# Changes to a minibinder against a DUF4145 domain-containing protein

The target is a DUF4145 domain-containing protein: MKPQKEHSIRAYELLYDLEHALKKIITLTLPLQIKQDPTYSNLVNIIILNNLIPLNQDQLHHLTQTKVTRNQVCHMKPVIKEDIDNLRKVYSLAENVLMKLEHKDEMRKASRKQAYRKRVDNERRFGS

The starting binder is: MTRRERLSPIADRLLPVYVRLHARLTALEAEKGPDAPEAVALRRFTRRYRRALARFQAEVLSQPAVNLNQ

This is the structural model for those sequences.
Amino acid sequence: MKPQKEHSIRAYELLYDLEHALKKIITLTLPLQIKQDPTYSNLVNIIILNNLIPLNQDQLHHLTQTKVTRNQVCHMKPVIKEDIDNLRKVYSLAENVLMKLEHKDEMRKASRKQAYRKRVDNERRFGS
Amino acid sequence: MTRRERLSPIADRLLPVYVRLHARLTALEAEKGPDAPEAVALRRFTRRYRRALARFQAEVLSQPAVNLNQ
């Protein structure tokens, strides 16, 4: 078994999922239209500076550390188990926030759909 | 060099200042309580710093943002 190669692959997978989660959180919470592809660092900064994920001091440090881990993976540098554990912790925080936001968004869509159906039914009653 | 490429590194350099302010506030609240005058003052300053940097980054990355709830 090649632990260093396994660590790098696992870190890449976690970073892919984490970046996706951060983008979704930003999209669901901010009316921010980004004109160019944001870097991972840009996404992390938006999350931190707008309090989009509730973070204590340790968690804030862990999230900022993911920028370093991403640079290591992107440059094919070694990634240790502690970096992977950090990514898992940060992803869990992001995923929990995202799940709540997606549930809220689903409830909003369902409410709009019900209101539309009620309006259509009323229009049929007066359809000439 | 685009405006975004010139200005984006500034936000990255200023974020550690916010992280240090957050750490100082956390330690002060733990030592003296969240209602201590020093903690109240630092919390206000830290929030203002965070909001200003958030507005700066939003301006660098995108079109004018709607007023952010911060």

All structures here are models, and every effect on binding is a computed estimate that no experiment has checked.

1. S8D is predicted to improve binding. In the binder's first helix, serine and aspartate both hydrogen-bond to target N42. A charged carboxylate may simply be a better acceptor for the asparagine amide than a hydroxyl is. This mutant becomes the running best.

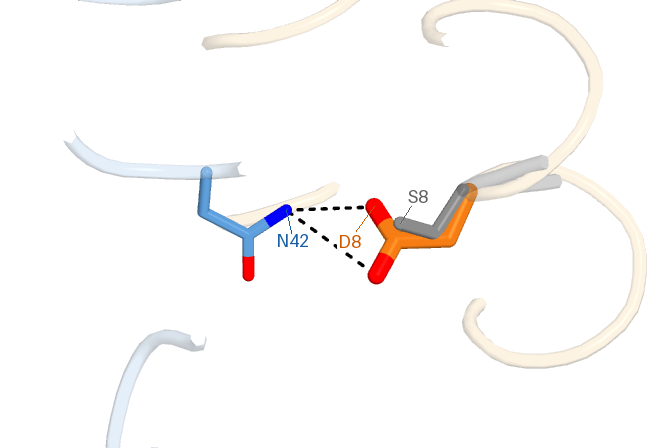
S8D beside target N42, with the old side chain in gray, the new one in orange and the target in blue. The close-ups each come from a single predicted structure, whose polar contacts are dashed; a bond that most other predictions lack is treated as absent in the text.

2. T26S leaves predicted binding about the same. The first-helix threonine rests against target Q57, whereas serine, a methyl group smaller, only grazes it. That packing seems to matter little, and the running best keeps T26.

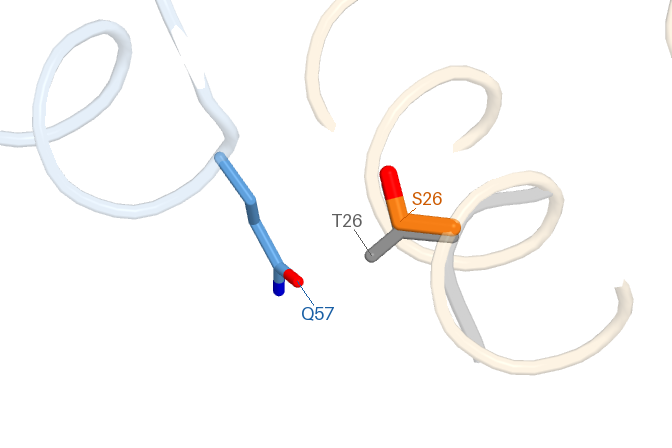
T26S next to target Q57.

3. With V19Q, predicted affinity falls. Valine in the first helix sits against target L60. Glutamine keeps that contact and also reaches target T64, forming a hydrogen bond. The bond probably fails to repay the cost of taking a polar amide out of water and placing it beside a leucine.

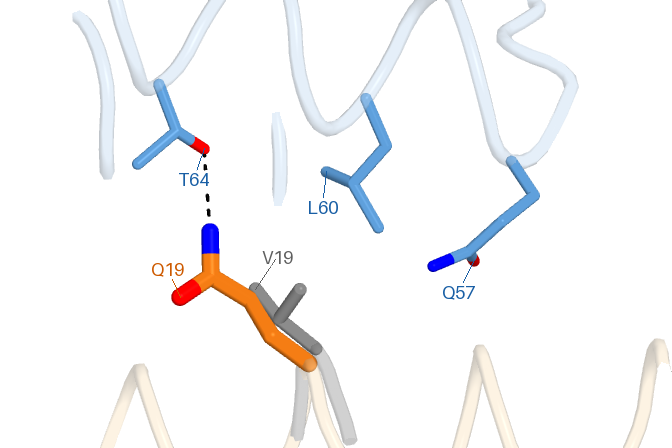
V19Q with target Q57, L60 and T64.

4. Y18L is predicted to impair binding severely. The first-helix tyrosine lies against target I48, but leucine only skims target I48 and L49. Binder H22 and A23 also lose their hydrogen bonds to target Q57, although the second helix gains some packing. Hydrophobicity without the ring's reach appears insufficient.

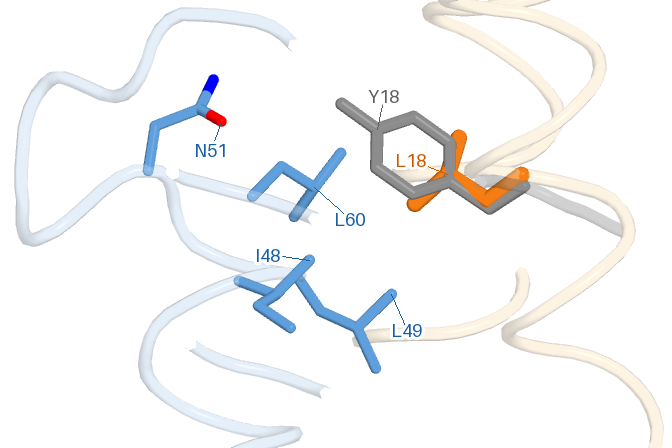
Y18L among target I48, L49, N51 and L60.

5. Predicted binding is far weaker with Y18V. Valine gives up the tyrosine's contact with target I48 and hardly reaches L49, while binder R50 comes away from target N51. Both smaller replacements suggest that position 18 needs a large side chain to span the gap.

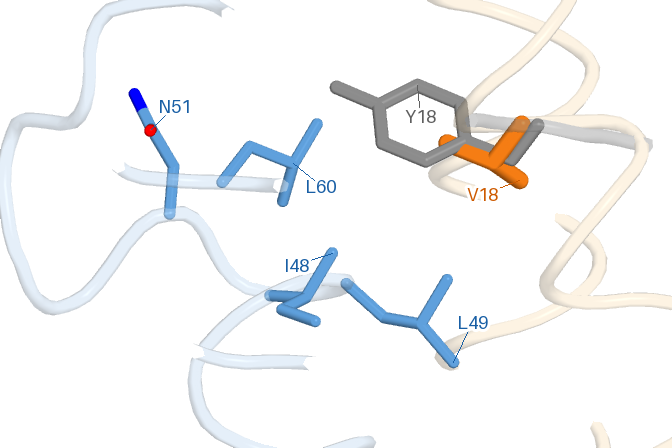
Y18V among target I48, L49, N51 and L60.

6. The R4Q mutant is predicted to bind worse. Near the start of the first helix, glutamine preserves the hydrogen bond to target N42 but loses arginine's packing against Q36 in a target loop. Arginine's length or charge may be what helps here.

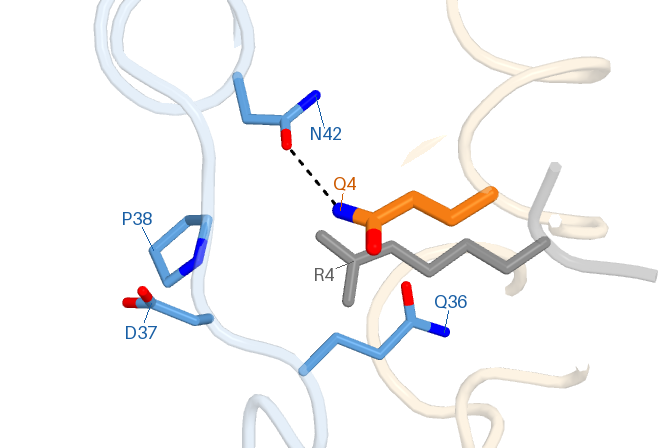
R4Q with target Q36, D37, P38 and N42.

7. S62K is predicted to boost binding. Serine, at the end of the second helix, hydrogen-bonds to the backbone of target Q33, while lysine merely brushes target Q33 and K35. The benefit may be indirect: binder D12 gains a salt bridge to target K67, binder L61 meets target I34, and the backbone of binder A65 bonds to target Q36. Binder R4 meanwhile loses its packing on target Q36 and its bond to N42. The running best is now S8D+S62K.

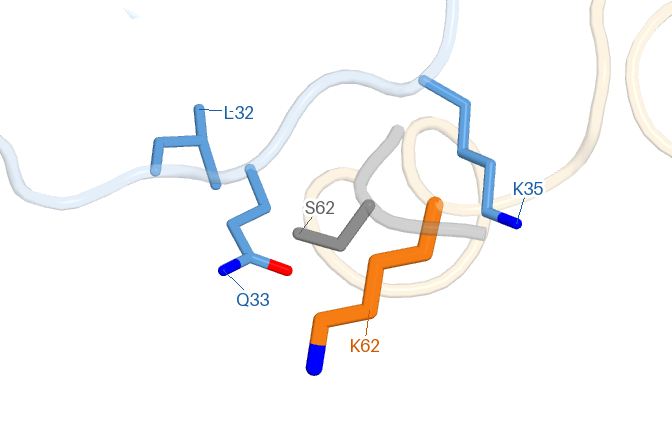
S62K near target L32, Q33 and K35.

8. Predicted affinity falls sharply with R4E+L53K+Q63R. The binder adopts a different pose, with position 4 leaving the backbone of target Q36 and D37 for target N71 and H75. In the second helix, K53 retains leucine's contact with target L49 and adds a bond to its backbone. Binder loop position 63 trades a faint contact with target K35 for one with L32. The charge reversal is a plausible cause, but it is not tested alone.

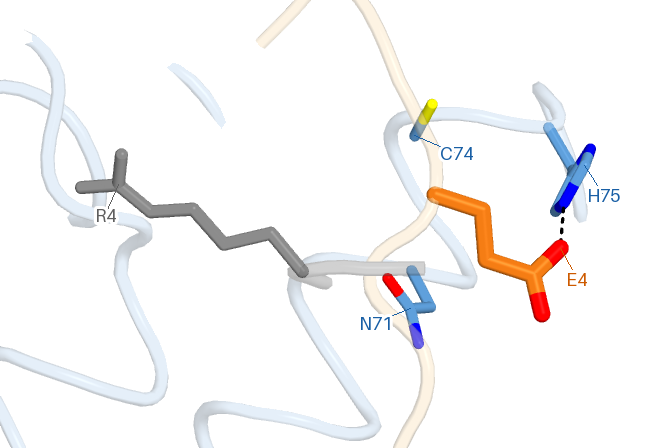
R4E with target N71, C74 and H75, the old binder superimposed on the new pose.

9. P9R+R20E+V60I is predicted to diminish binding. First-helix positions 9 and 20 make no lasting target contact before or after, and second-helix I60 gains only a glancing one with target Q36. Among other shifts, binder Q57 loses its bond to the backbone of target I46, and binder L61 leaves target I34. No single change can be blamed.

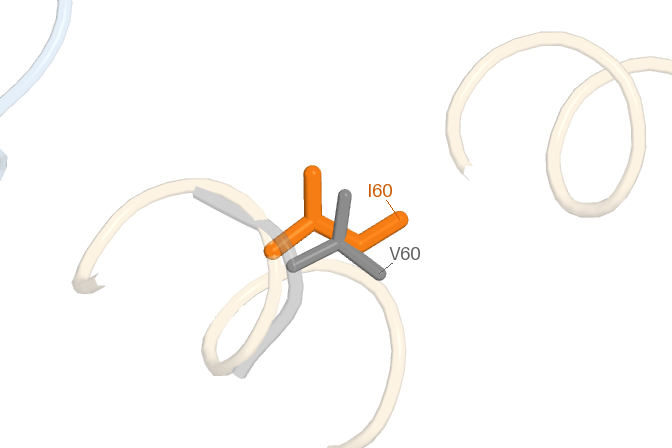
V60I, with no target residue near enough to draw.

10. D12L makes predicted binding much weaker. The first-helix aspartate hydrogen-bonds to target S41 and N45 and pairs with the positive charge of K67. Leucine can do none of this and finds no stable contact, which probably explains the drop. Binder R4 also loses its bonds to the target backbone.

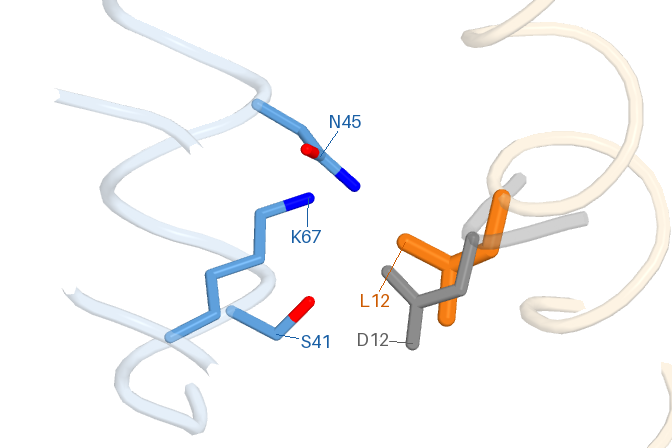
D12L with target S41, N45 and K67.

11. A39S+L61I+V66T is predicted to bind worse. Second-helix position 39 stays out of the interface. Binder I61 touches target I34, N42 and I46 as leucine does, but lacks the backbone-to-backbone bond with target K35. In the binder's tail, T66 loses valine's backbone bond to target Q36. Looser anchoring to this target loop may be responsible, though the changes cannot be separated.

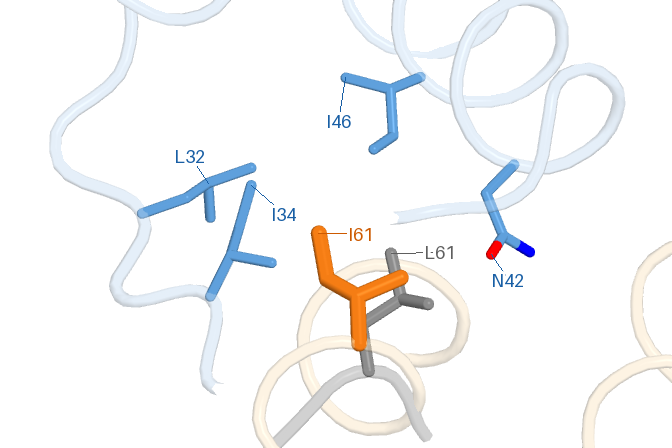
L61I with target L32, I34, N42 and I46.

12. K62R is predicted to impair binding. Both side chains are positive and only graze target Q33 and K35, so their own contacts do not explain the result. The effect may pass through neighbors, since binder L61 loses target I34 and binder V66 loses its backbone bond to target Q36.

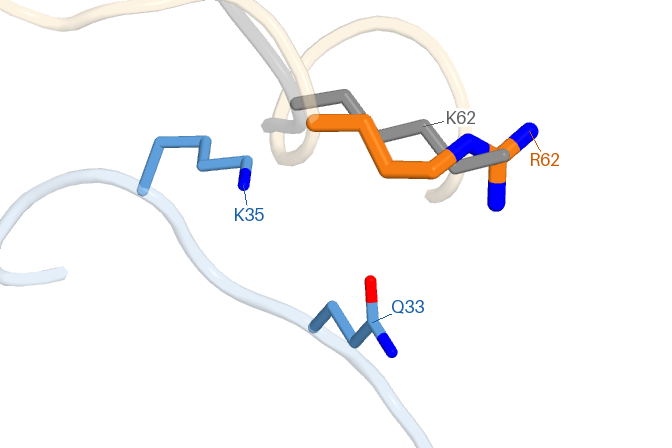
K62R beside target Q33 and K35.

13. With L14G+P16E+V60I, predicted affinity rises. First-helix positions 14 and 16 have no persistent target contact in either form, and I60 just brushes target Q36. Binder R4 regains its packing on target Q36 and its bond to N42, and binder Y18 extends to target L49, while some other contacts disappear. Removing a proline could regularize the helix, although glycine usually destabilizes one, and none of these changes is isolated. All three join S8D+S62K in the running best.

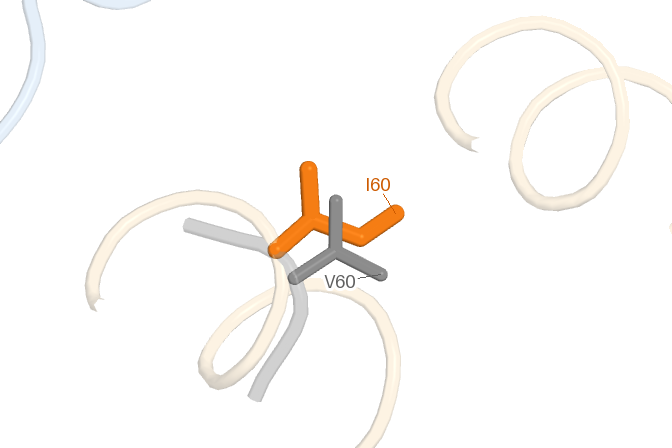
V60I, with no target residue within drawing range.

14. L15Y is predicted to diminish binding greatly. The first-helix leucine nestles against target N45, I48 and L49. Tyrosine leaves L49 and stretches to target T64 and K67, hydrogen-bonding to T64, while binder A23, R50 and Q57 each lose contacts. The ring may be too bulky to let the helices sit as before.

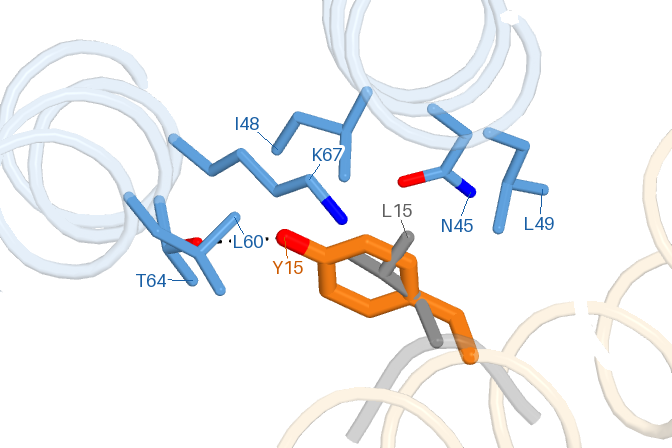
L15Y with target N45, I48, L49, L60, T64 and K67.

15. Predicted binding is weaker with Q57S. This glutamine in the binder's second helix lies against target N42 and N45 and hydrogen-bonds to the latter. Serine seems too short to substitute, managing only a faint contact with target L49.

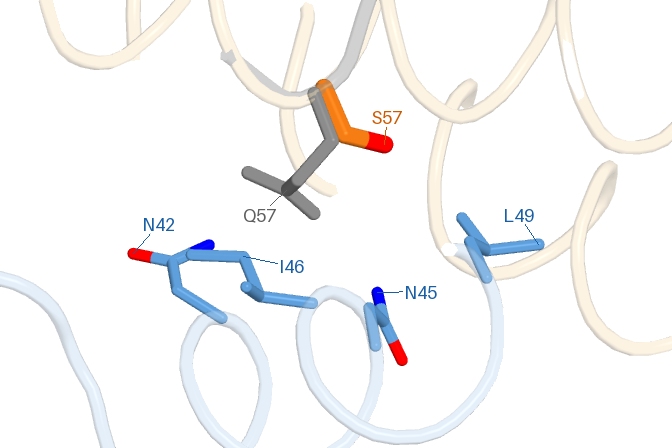
Binder Q57S with target N42, N45, I46 and L49.

16. D12L+Y18L+K62R is predicted to bind far worse. The mutant cannot be placed reliably on the target, so its contacts are unknown. It lacks the aspartate that engages target S41, N45 and K67, the ring that covers target I48 and L49, and the lysine near target Q33 and K35. The result fits the earlier predicted losses from each change alone.

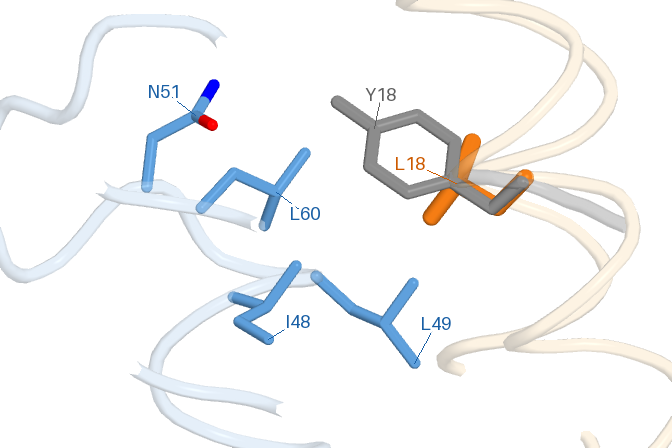
Y18L with target I48, L49, N51 and L60, the mutant superimposed on the earlier design's pose.

The best design overall, S8D+L14G+P16E+V60I+S62K, has a confidently modeled interface and is predicted to bind far better than the start: MTRRERLDPIADRGLEVYVRLHARLTALEAEKGPDAPEAVALRRFTRRYRRALARFQAEILKQPAVNLNQ

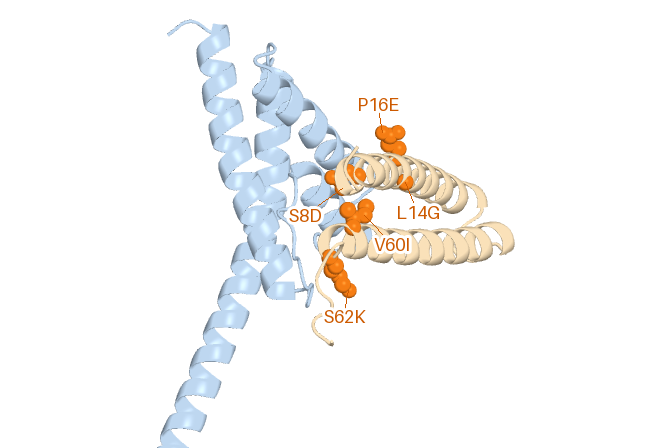
The final complex, with the target in pale blue, the binder in pale orange and the changed side chains as orange spheres.

For this target, the predictions favor well-fitted nonpolar packing bordered by polar contacts. Target I48 and L49 are best served by leucine at binder position 15 and a large aromatic at 18, with binder R50, L53 and A54 also covering L49. Next to target L60, valine is preferred to glutamine at binder position 19.

On the polar side, the models favor aspartate at binder position 12 for target S41, N45 and K67, and another at 8 for target N42. They also favor a long arginine at 4 and glutamine at 57, reaching the target's Q36 loop and N45 respectively. Binder L61 holds that loop through its backbone, and lysine is preferred to serine or arginine at 62 despite little direct contact.

The predictions argue against shortening binder positions 4, 18 or 57, putting a bulky ring at 15, or making 12 hydrophobic. Trading a fitted nonpolar side chain for a hydrogen bond to target T64 lowers predicted affinity at both positions where it occurs.